Q: The target is an ATP synthase F1 complex delta/epsilon subunit N-terminal domain-containing protein from Bacteroidota.

Target sequence: MEVHIISPEGDVFQGTADAVFLPGTLGGFEVLDGHAPLVSTLGKGQVLVRRAAGFSDARMREGLAPQGEGTELSLEVSSGVAQTSEGRLTVLID

Starting nanobody, numbered sequentially: QVQLVESGGGLVQAEGSLRLSCLVSGDTIEYHNLGWYRQAPGKQREFVARITVLDITKYADSVRGRFTISKDNSKKTLYLQMGSLQPEDTAVYYCRLVSFESYWGQGTQVTVSS

Predicted starting complex, target first:
């Protein structure tokens, strides 16, 4: 699944992931490859990006570092919007 | 290499209208946040408007209700429709494409006479 996380200051993350956990305003949820199209508002919480193969092929903002032996990336958000379309997950955060 | 070229500036009377265009080459615009900024003589560059990948817009308070940002992904073009122009809107207007880096156009002059 292609993932693109964007903030007002610029791109935060772009790469592939196995799963992304999102802090939906109605409750946390996880997006996997092949997820039905959705648009969801995000509340305060953490976005967790997971890839078993790691993130060596990904681009990410300075200061972000994967954890869990390079398989997990976490970032704190105050609000946002997430959309899936055509095998892509786009996350706009604040 | 990504390049941005603004056009559509010029001299206009107060209360007039202009439409600015920004043609992007070297990349698509579909997956990038895009924006307009302006710089008046002797001032710092300031935010005017932006449009996100999901078509969510934001405006500076000074232009809200008068300016409209839009884009056409197939033409790789960002637009700024400026209405009810005032002399205070006189500036060089720049478009911006945001990725991990920011790309800027060379700017187009807008001059609003009283």

A: Every structure and effect on binding discussed here is predicted by computation, not measured.

Q: The first round combines N33Y, L54Y and F100Q. The binder's N33 grazes target I6, S7 and L92; L54 rests on target V81, Q83, T90 and L92; and F100 lies against target D11 through Q14, R59 and M60. Should I prioritize this variant?

A: No, predicted binding falls, and no reliable pose emerges. Losing the broad aromatic contact at 100 could be responsible, but so could either tyrosine.

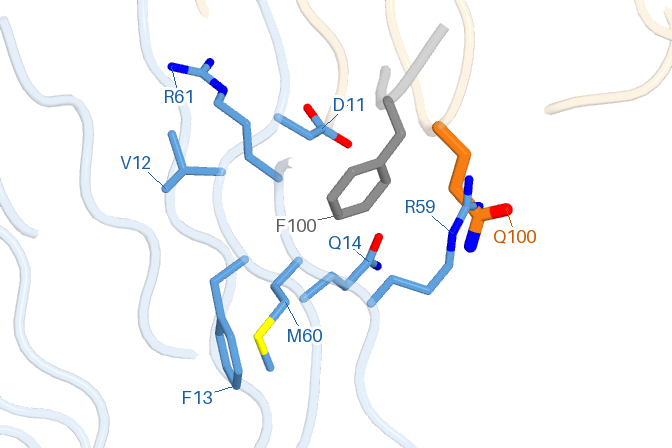
F100Q laid onto the earlier pose near target D11–Q14 and R59–R61, with the old side chain gray, the new one orange and target residues blue. Here and below, any dashes link polar atoms that lie close in one sampled model; the text counts only contacts that most of the models share.

Q: Next is L54F alone, replacing the CDR2 leucine on target V81, Q83, T90 and L92. Is it a gain, a loss or neutral?

A: Neutral, by prediction. Phenylalanine covers the same residues, so this largely nonpolar strand surface seems to accept either side chain. The starting sequence remains the working design.

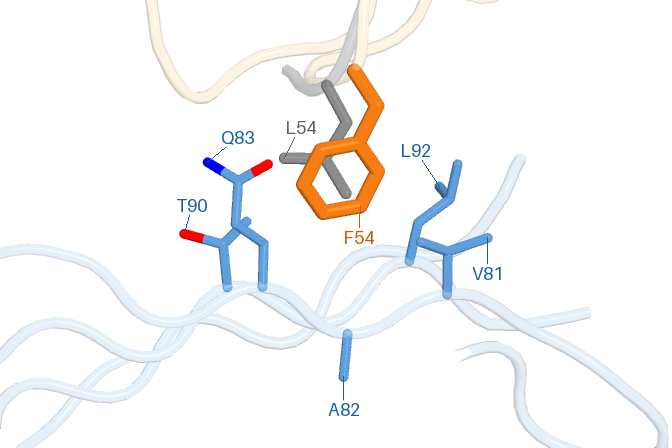
L54F beside target V81, A82, Q83, T90 and L92.

Q: In CDR1, Y31 leans on target R88. What is the expected outcome of Y31H?

A: Probably improved binding, and Y31H enters the working design. Histidine also leans on R88. The smaller ring may fit more comfortably, though the contacts don't explain the gain.

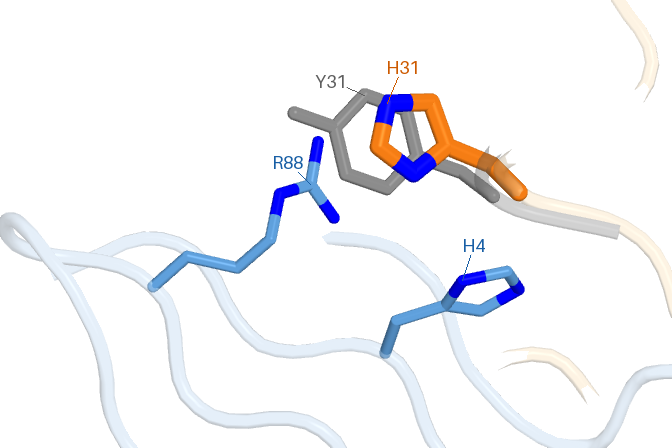
Y31H with target H4 and R88.

Q: Assume N33T replaces the asparagine that brushes target I6, S7 and L92. Is binding predicted to drop?

A: Yes, so N33 stays. Threonine keeps only a faint contact with I6, perhaps because its shorter side chain reaches less of the surface.

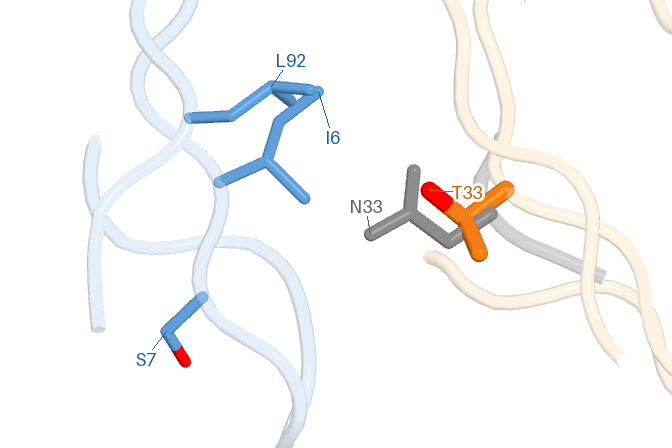
N33T near target I6, S7 and L92.

Q: The binder's H32, also in CDR1, has no lasting contact with the target. What affinity change is expected for H32R?

A: A predicted decrease, and it is set aside. Arginine forms a salt bridge with target D11, but binder V53 loses target T90 and binder F100 loses target R61. In this setting, the charge pair may come at the expense of fit elsewhere.

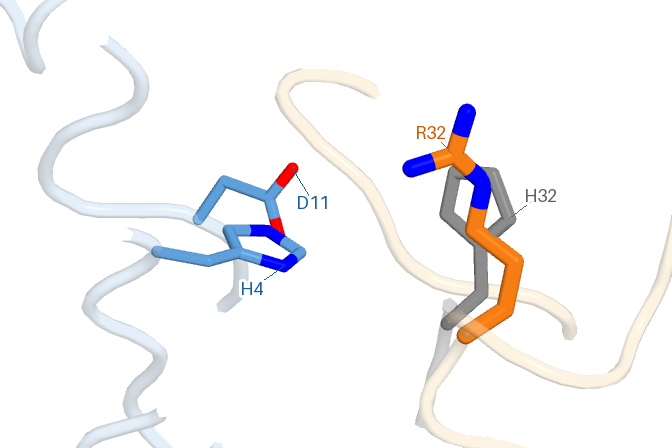
H32R with target H4 and D11.

Q: Now H32R, N33V and L54F come together. In the working design, H32 has no steady partner, N33 grazes target I6, S7 and L92, and L54 meets target V81, Q83 and L92. Does the combination compromise binding?

A: No, it's a predicted improvement, and all three carry forward. R32 pairs with target D11, V33 settles against P8, and F54 adds T90 to the leucine's contacts. Binder H31 also picks up target H4, I6 and T90.

Valine against proline is a good nonpolar match and may help the binder accommodate the salt bridge. But N33V is never tested alone, so the credit belongs to the combination.

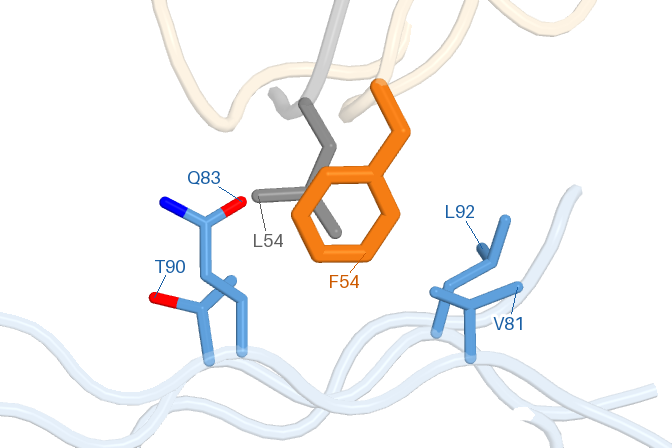
L54F against target V81, Q83, T90 and L92.

Q: T28 in CDR1 makes no consistent target contact. Should I prioritize T28S?

A: There's no particular reason to; predicted binding is about the same, and T28 stays. Serine doesn't engage the target either. Binder H31 lets go of target I6 and T90, which suggests those contacts matter little.

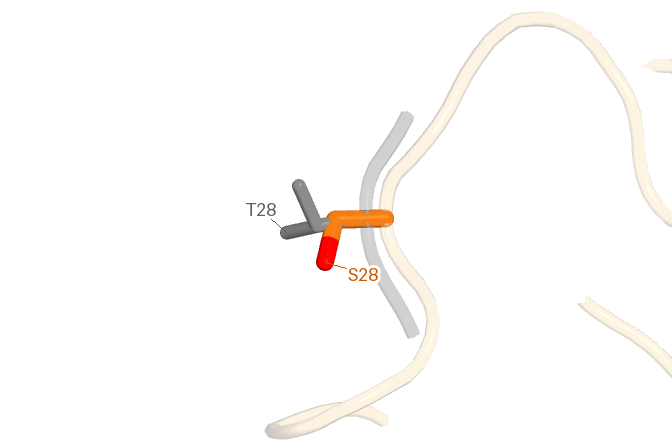
T28S, with no target residue close enough to be drawn.

Q: The binder's V33 sits against target P8. How would you label V33R?

A: A large predicted loss, with no dependable pose, so valine stays. A long, charged side chain probably cannot fit where the compact valine meets the proline ring.

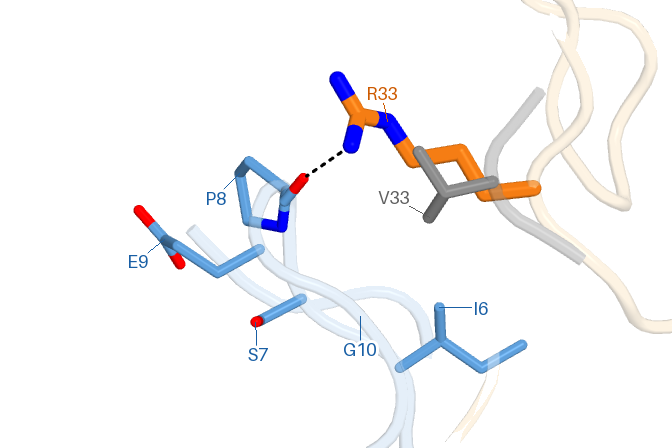
V33R beside target I6, S7, P8, E9 and G10.

Q: T52 in CDR2 only skims target P8 and L92. What outcome is expected from T52N?

A: Probably much weaker binding, and T52 is kept. The variant has no convincing placement on the target. Such light contacts don't explain so large an effect, though threonine may help shape CDR2 or suit these nonpolar neighbors better than an amide does.

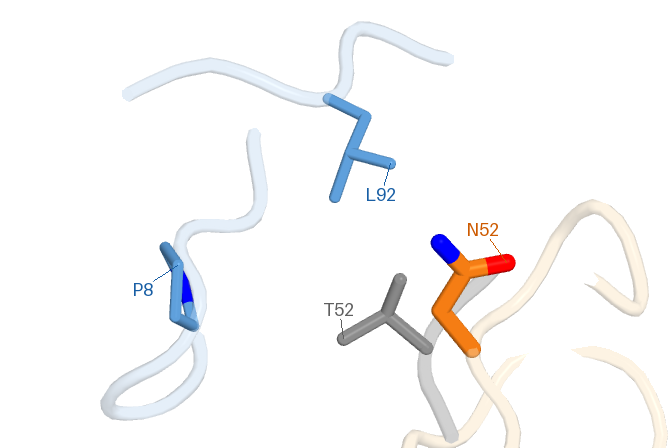
T52N near target P8 and L92.

Q: Assume R50F, V98Q and F100V are introduced together. The binder's R50 brushes target P8, V98 rests on target G10, and F100 spans target D11 through Q14 and R59 through R61. Is binding predicted to drop?

A: Yes, steeply, and none is adopted. No trustworthy pose remains. Valine could hardly cover the surface that phenylalanine does, but the other changes may be just as damaging.

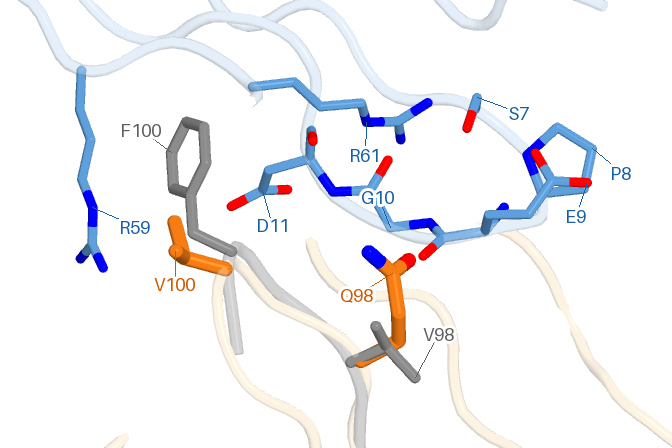
F100V and V98Q laid onto the earlier pose, near target S7–D11, R59 and R61.

Q: The next round joins V33I, R50K and F100M. The binder's V33 and R50 meet target P8, the latter lightly, and F100 covers target D11–Q14 and R59–R61. What affinity change is expected?

A: A large predicted decrease, leaving the working design as it is. Each swap keeps the general chemistry, yet together they give no credible pose. Exact shape seems to matter, though this round cannot say where.

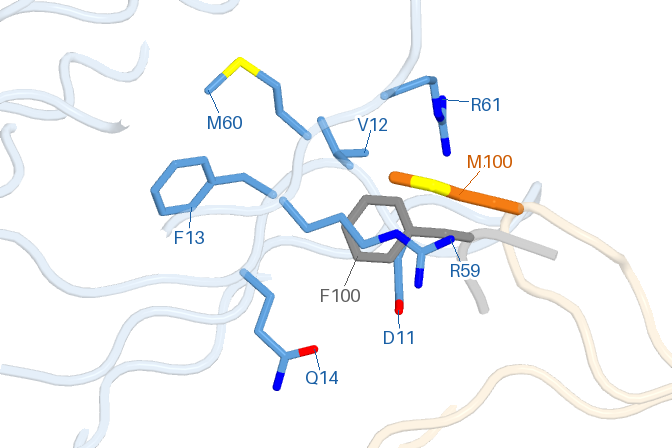
F100M laid onto the earlier pose, beside target D11–Q14 and R59–R61.

Q: In CDR3, S99 makes a backbone-to-backbone hydrogen bond with target D11. Does S99P compromise binding?

A: Yes, severely in the prediction, so serine stays. No clear pose is found. Proline has no backbone NH and restricts how the chain bends, and either feature could spoil the pairing with the target's strand.

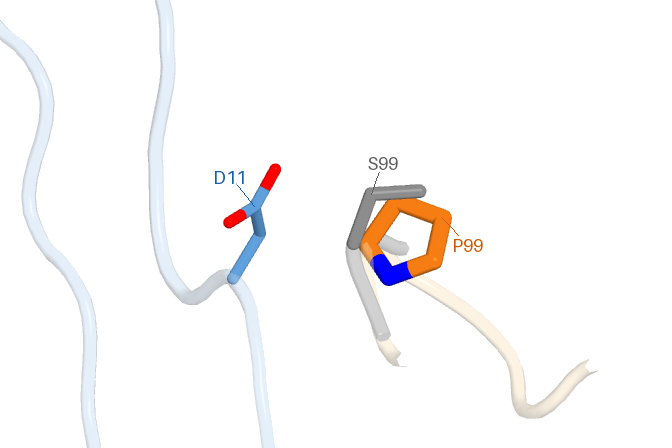
S99P next to target D11.

Q: Should I prioritize V33A, which trims the valine resting on target P8?

A: No, predicted binding falls, and V33 remains. Alanine only grazes target S7, P8 and G10. Binder R50 and T52 close in on P8, and binder V98 reaches target E9, but this apparently doesn't make up for the valine's lost packing.

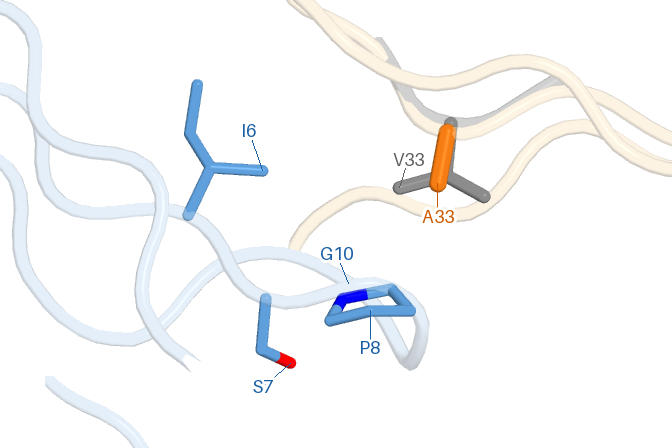
V33A with target I6, S7, P8 and G10.

Q: V98 in CDR3 lies against target G10. Is V98Y a gain, a loss or neutral?

A: A heavy predicted loss, and it is discarded. The complex has no reliable arrangement. Glycine has no side chain, so position 98 faces the target's backbone, where there is probably no room for a ring.

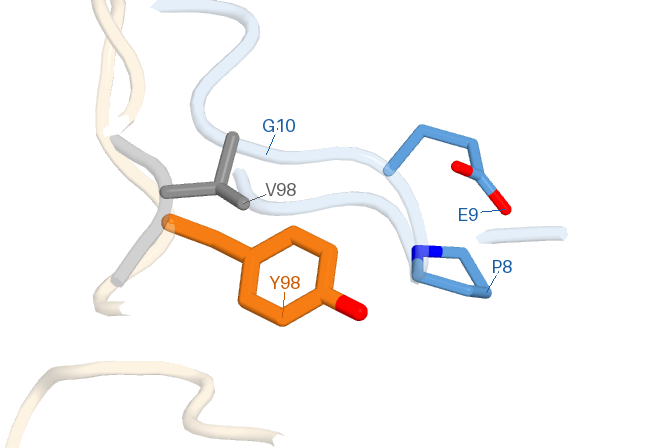
V98Y near target P8, E9 and G10.

Q: The binder's F54 covers target V81, Q83, T90 and L92. What outcome is expected from F54G?

A: Probably greatly diminished binding, with no settled pose, so F54 stays. Leucine and phenylalanine both serve here, which suggests this patch needs a sizable hydrophobic group. Glycine offers none and may also loosen the loop.

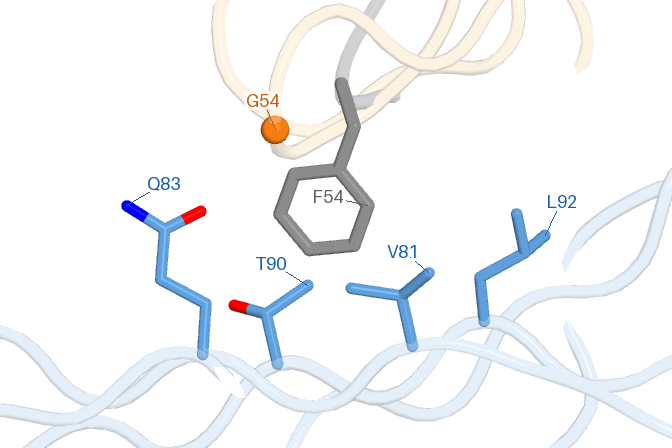
F54G opposite target V81, Q83, T90 and L92.

Q: Assume R50K is made alone, at the arginine that just reaches target P8. Is binding predicted to drop?

A: Yes, sharply, and arginine is retained. Lysine keeps the charge but yields no dependable pose. The faint contact doesn't account for that; arginine's flat guanidinium group may support the surrounding structure. This change alone could have been enough to sink the earlier combination with V33I and F100M.

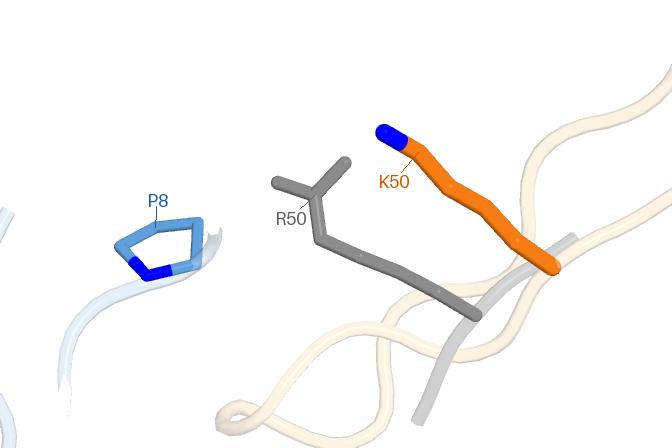
R50K beside target P8.

Q: Consider V33Q, S99H and F100M together. The binder's V33 rests on target P8, S99 bonds to the backbone of target D11, and F100 lies across target D11–Q14 and R59–R61. What affinity change is expected?

A: A large predicted decrease, and none carries forward. There is no convincing pose. Glutamine puts a longer, polar group at P8, histidine adds bulk by the backbone pairing and methionine removes a flat ring, but their effects can't be separated.

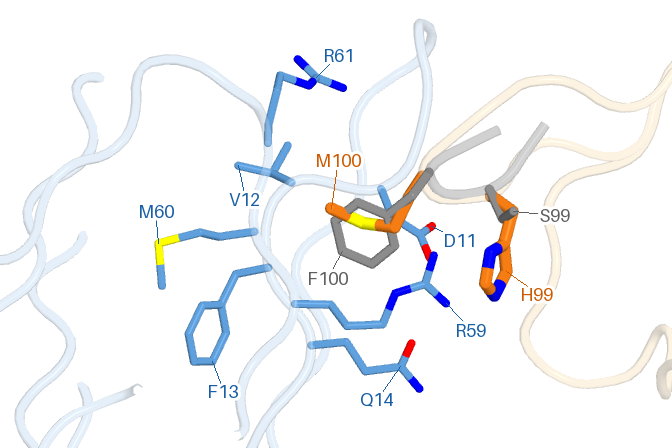
F100M and S99H near target D11–Q14 and R59–R61.

Q: Does V98W, replacing the valine against target G10, compromise binding?

A: Yes, predicted binding falls a long way, and the working design stands. As with tyrosine, no credible pose forms, consistent with a space too tight for aromatic side chains.

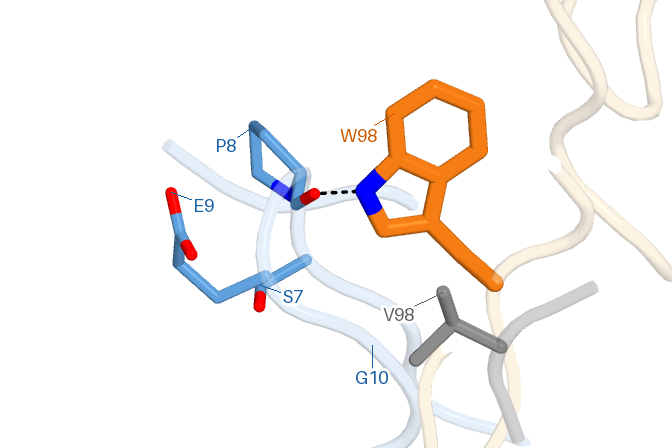
V98W near target S7, P8, E9 and G10.

Q: Should I prioritize V98G, which removes that same side chain from against target G10?

A: Yes, predicted binding rises, and it joins the working design. Glycine itself only brushes target E9 and G10. However, binder V33 now reaches G10, R50 presses on P8, and R96 hydrogen-bonds to the backbone of E9, while binder H31 releases target H4, I6 and T90. Removing bulk probably lets the binder sit closer to the P8–G10 turn, which would also explain the losses with tyrosine and tryptophan.

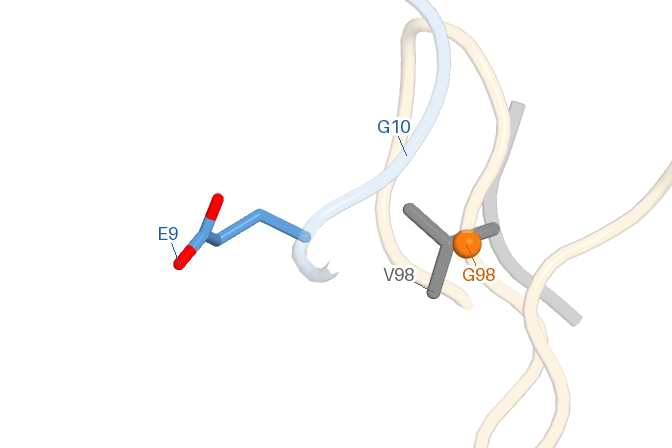
V98G with target E9 and G10.

Q: Which design is best overall?

A: That last one, carrying Y31H, H32R, N33V, L54F and V98G. It is predicted to bind far better than the start, with a confidently modelled interface.

Final sequence: QVQLVESGGGLVQAEGSLRLSCLVSGDTIEHRVLGWYRQAPGKQREFVARITVFDITKYADSVRGRFTISKDNSKKTLYLQMGSLQPEDTAVYYCRLGSFESYWGQGTQVTVSS

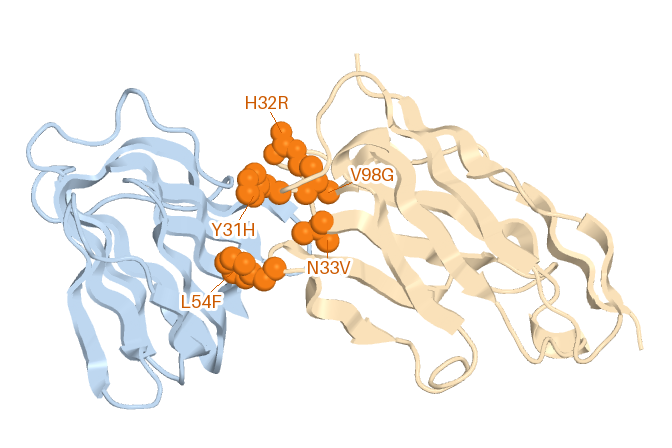
The whole final complex, with the target pale blue, the binder pale orange and side chains that differ from the start as orange spheres.

Q: What does this target want from a binder?

A: The predictions favor a close fit around target P8 through D11. That means a compact hydrophobic valine at binder position 33 and glycine at 98, with the backbones of binder S99 and F100 hydrogen-bonding to D11 and binder R96 to the backbone of E9.

They also favor hydrophobic cover nearby. Phenylalanine or leucine at binder 54 suits target V81, Q83, T90 and L92, supported by binder V53 on I6 and L92 and binder I56 on L92. Binder F100 spans target D11–Q14 and R59–R61; every variant replacing it fares worse, though it is never changed alone.

Salt bridges join binder R32 to target D11 and binder E101 to target R59, but R32 is favored only alongside V33 and F54. Histidine is preferred to tyrosine at binder 31, and R50 and T52 are worth keeping despite their modest contacts.

The predictions argue against aromatic rings at binder 98, proline at 99, glycine at 54, lysine at 50, asparagine at 52, and arginine, threonine or alanine at 33.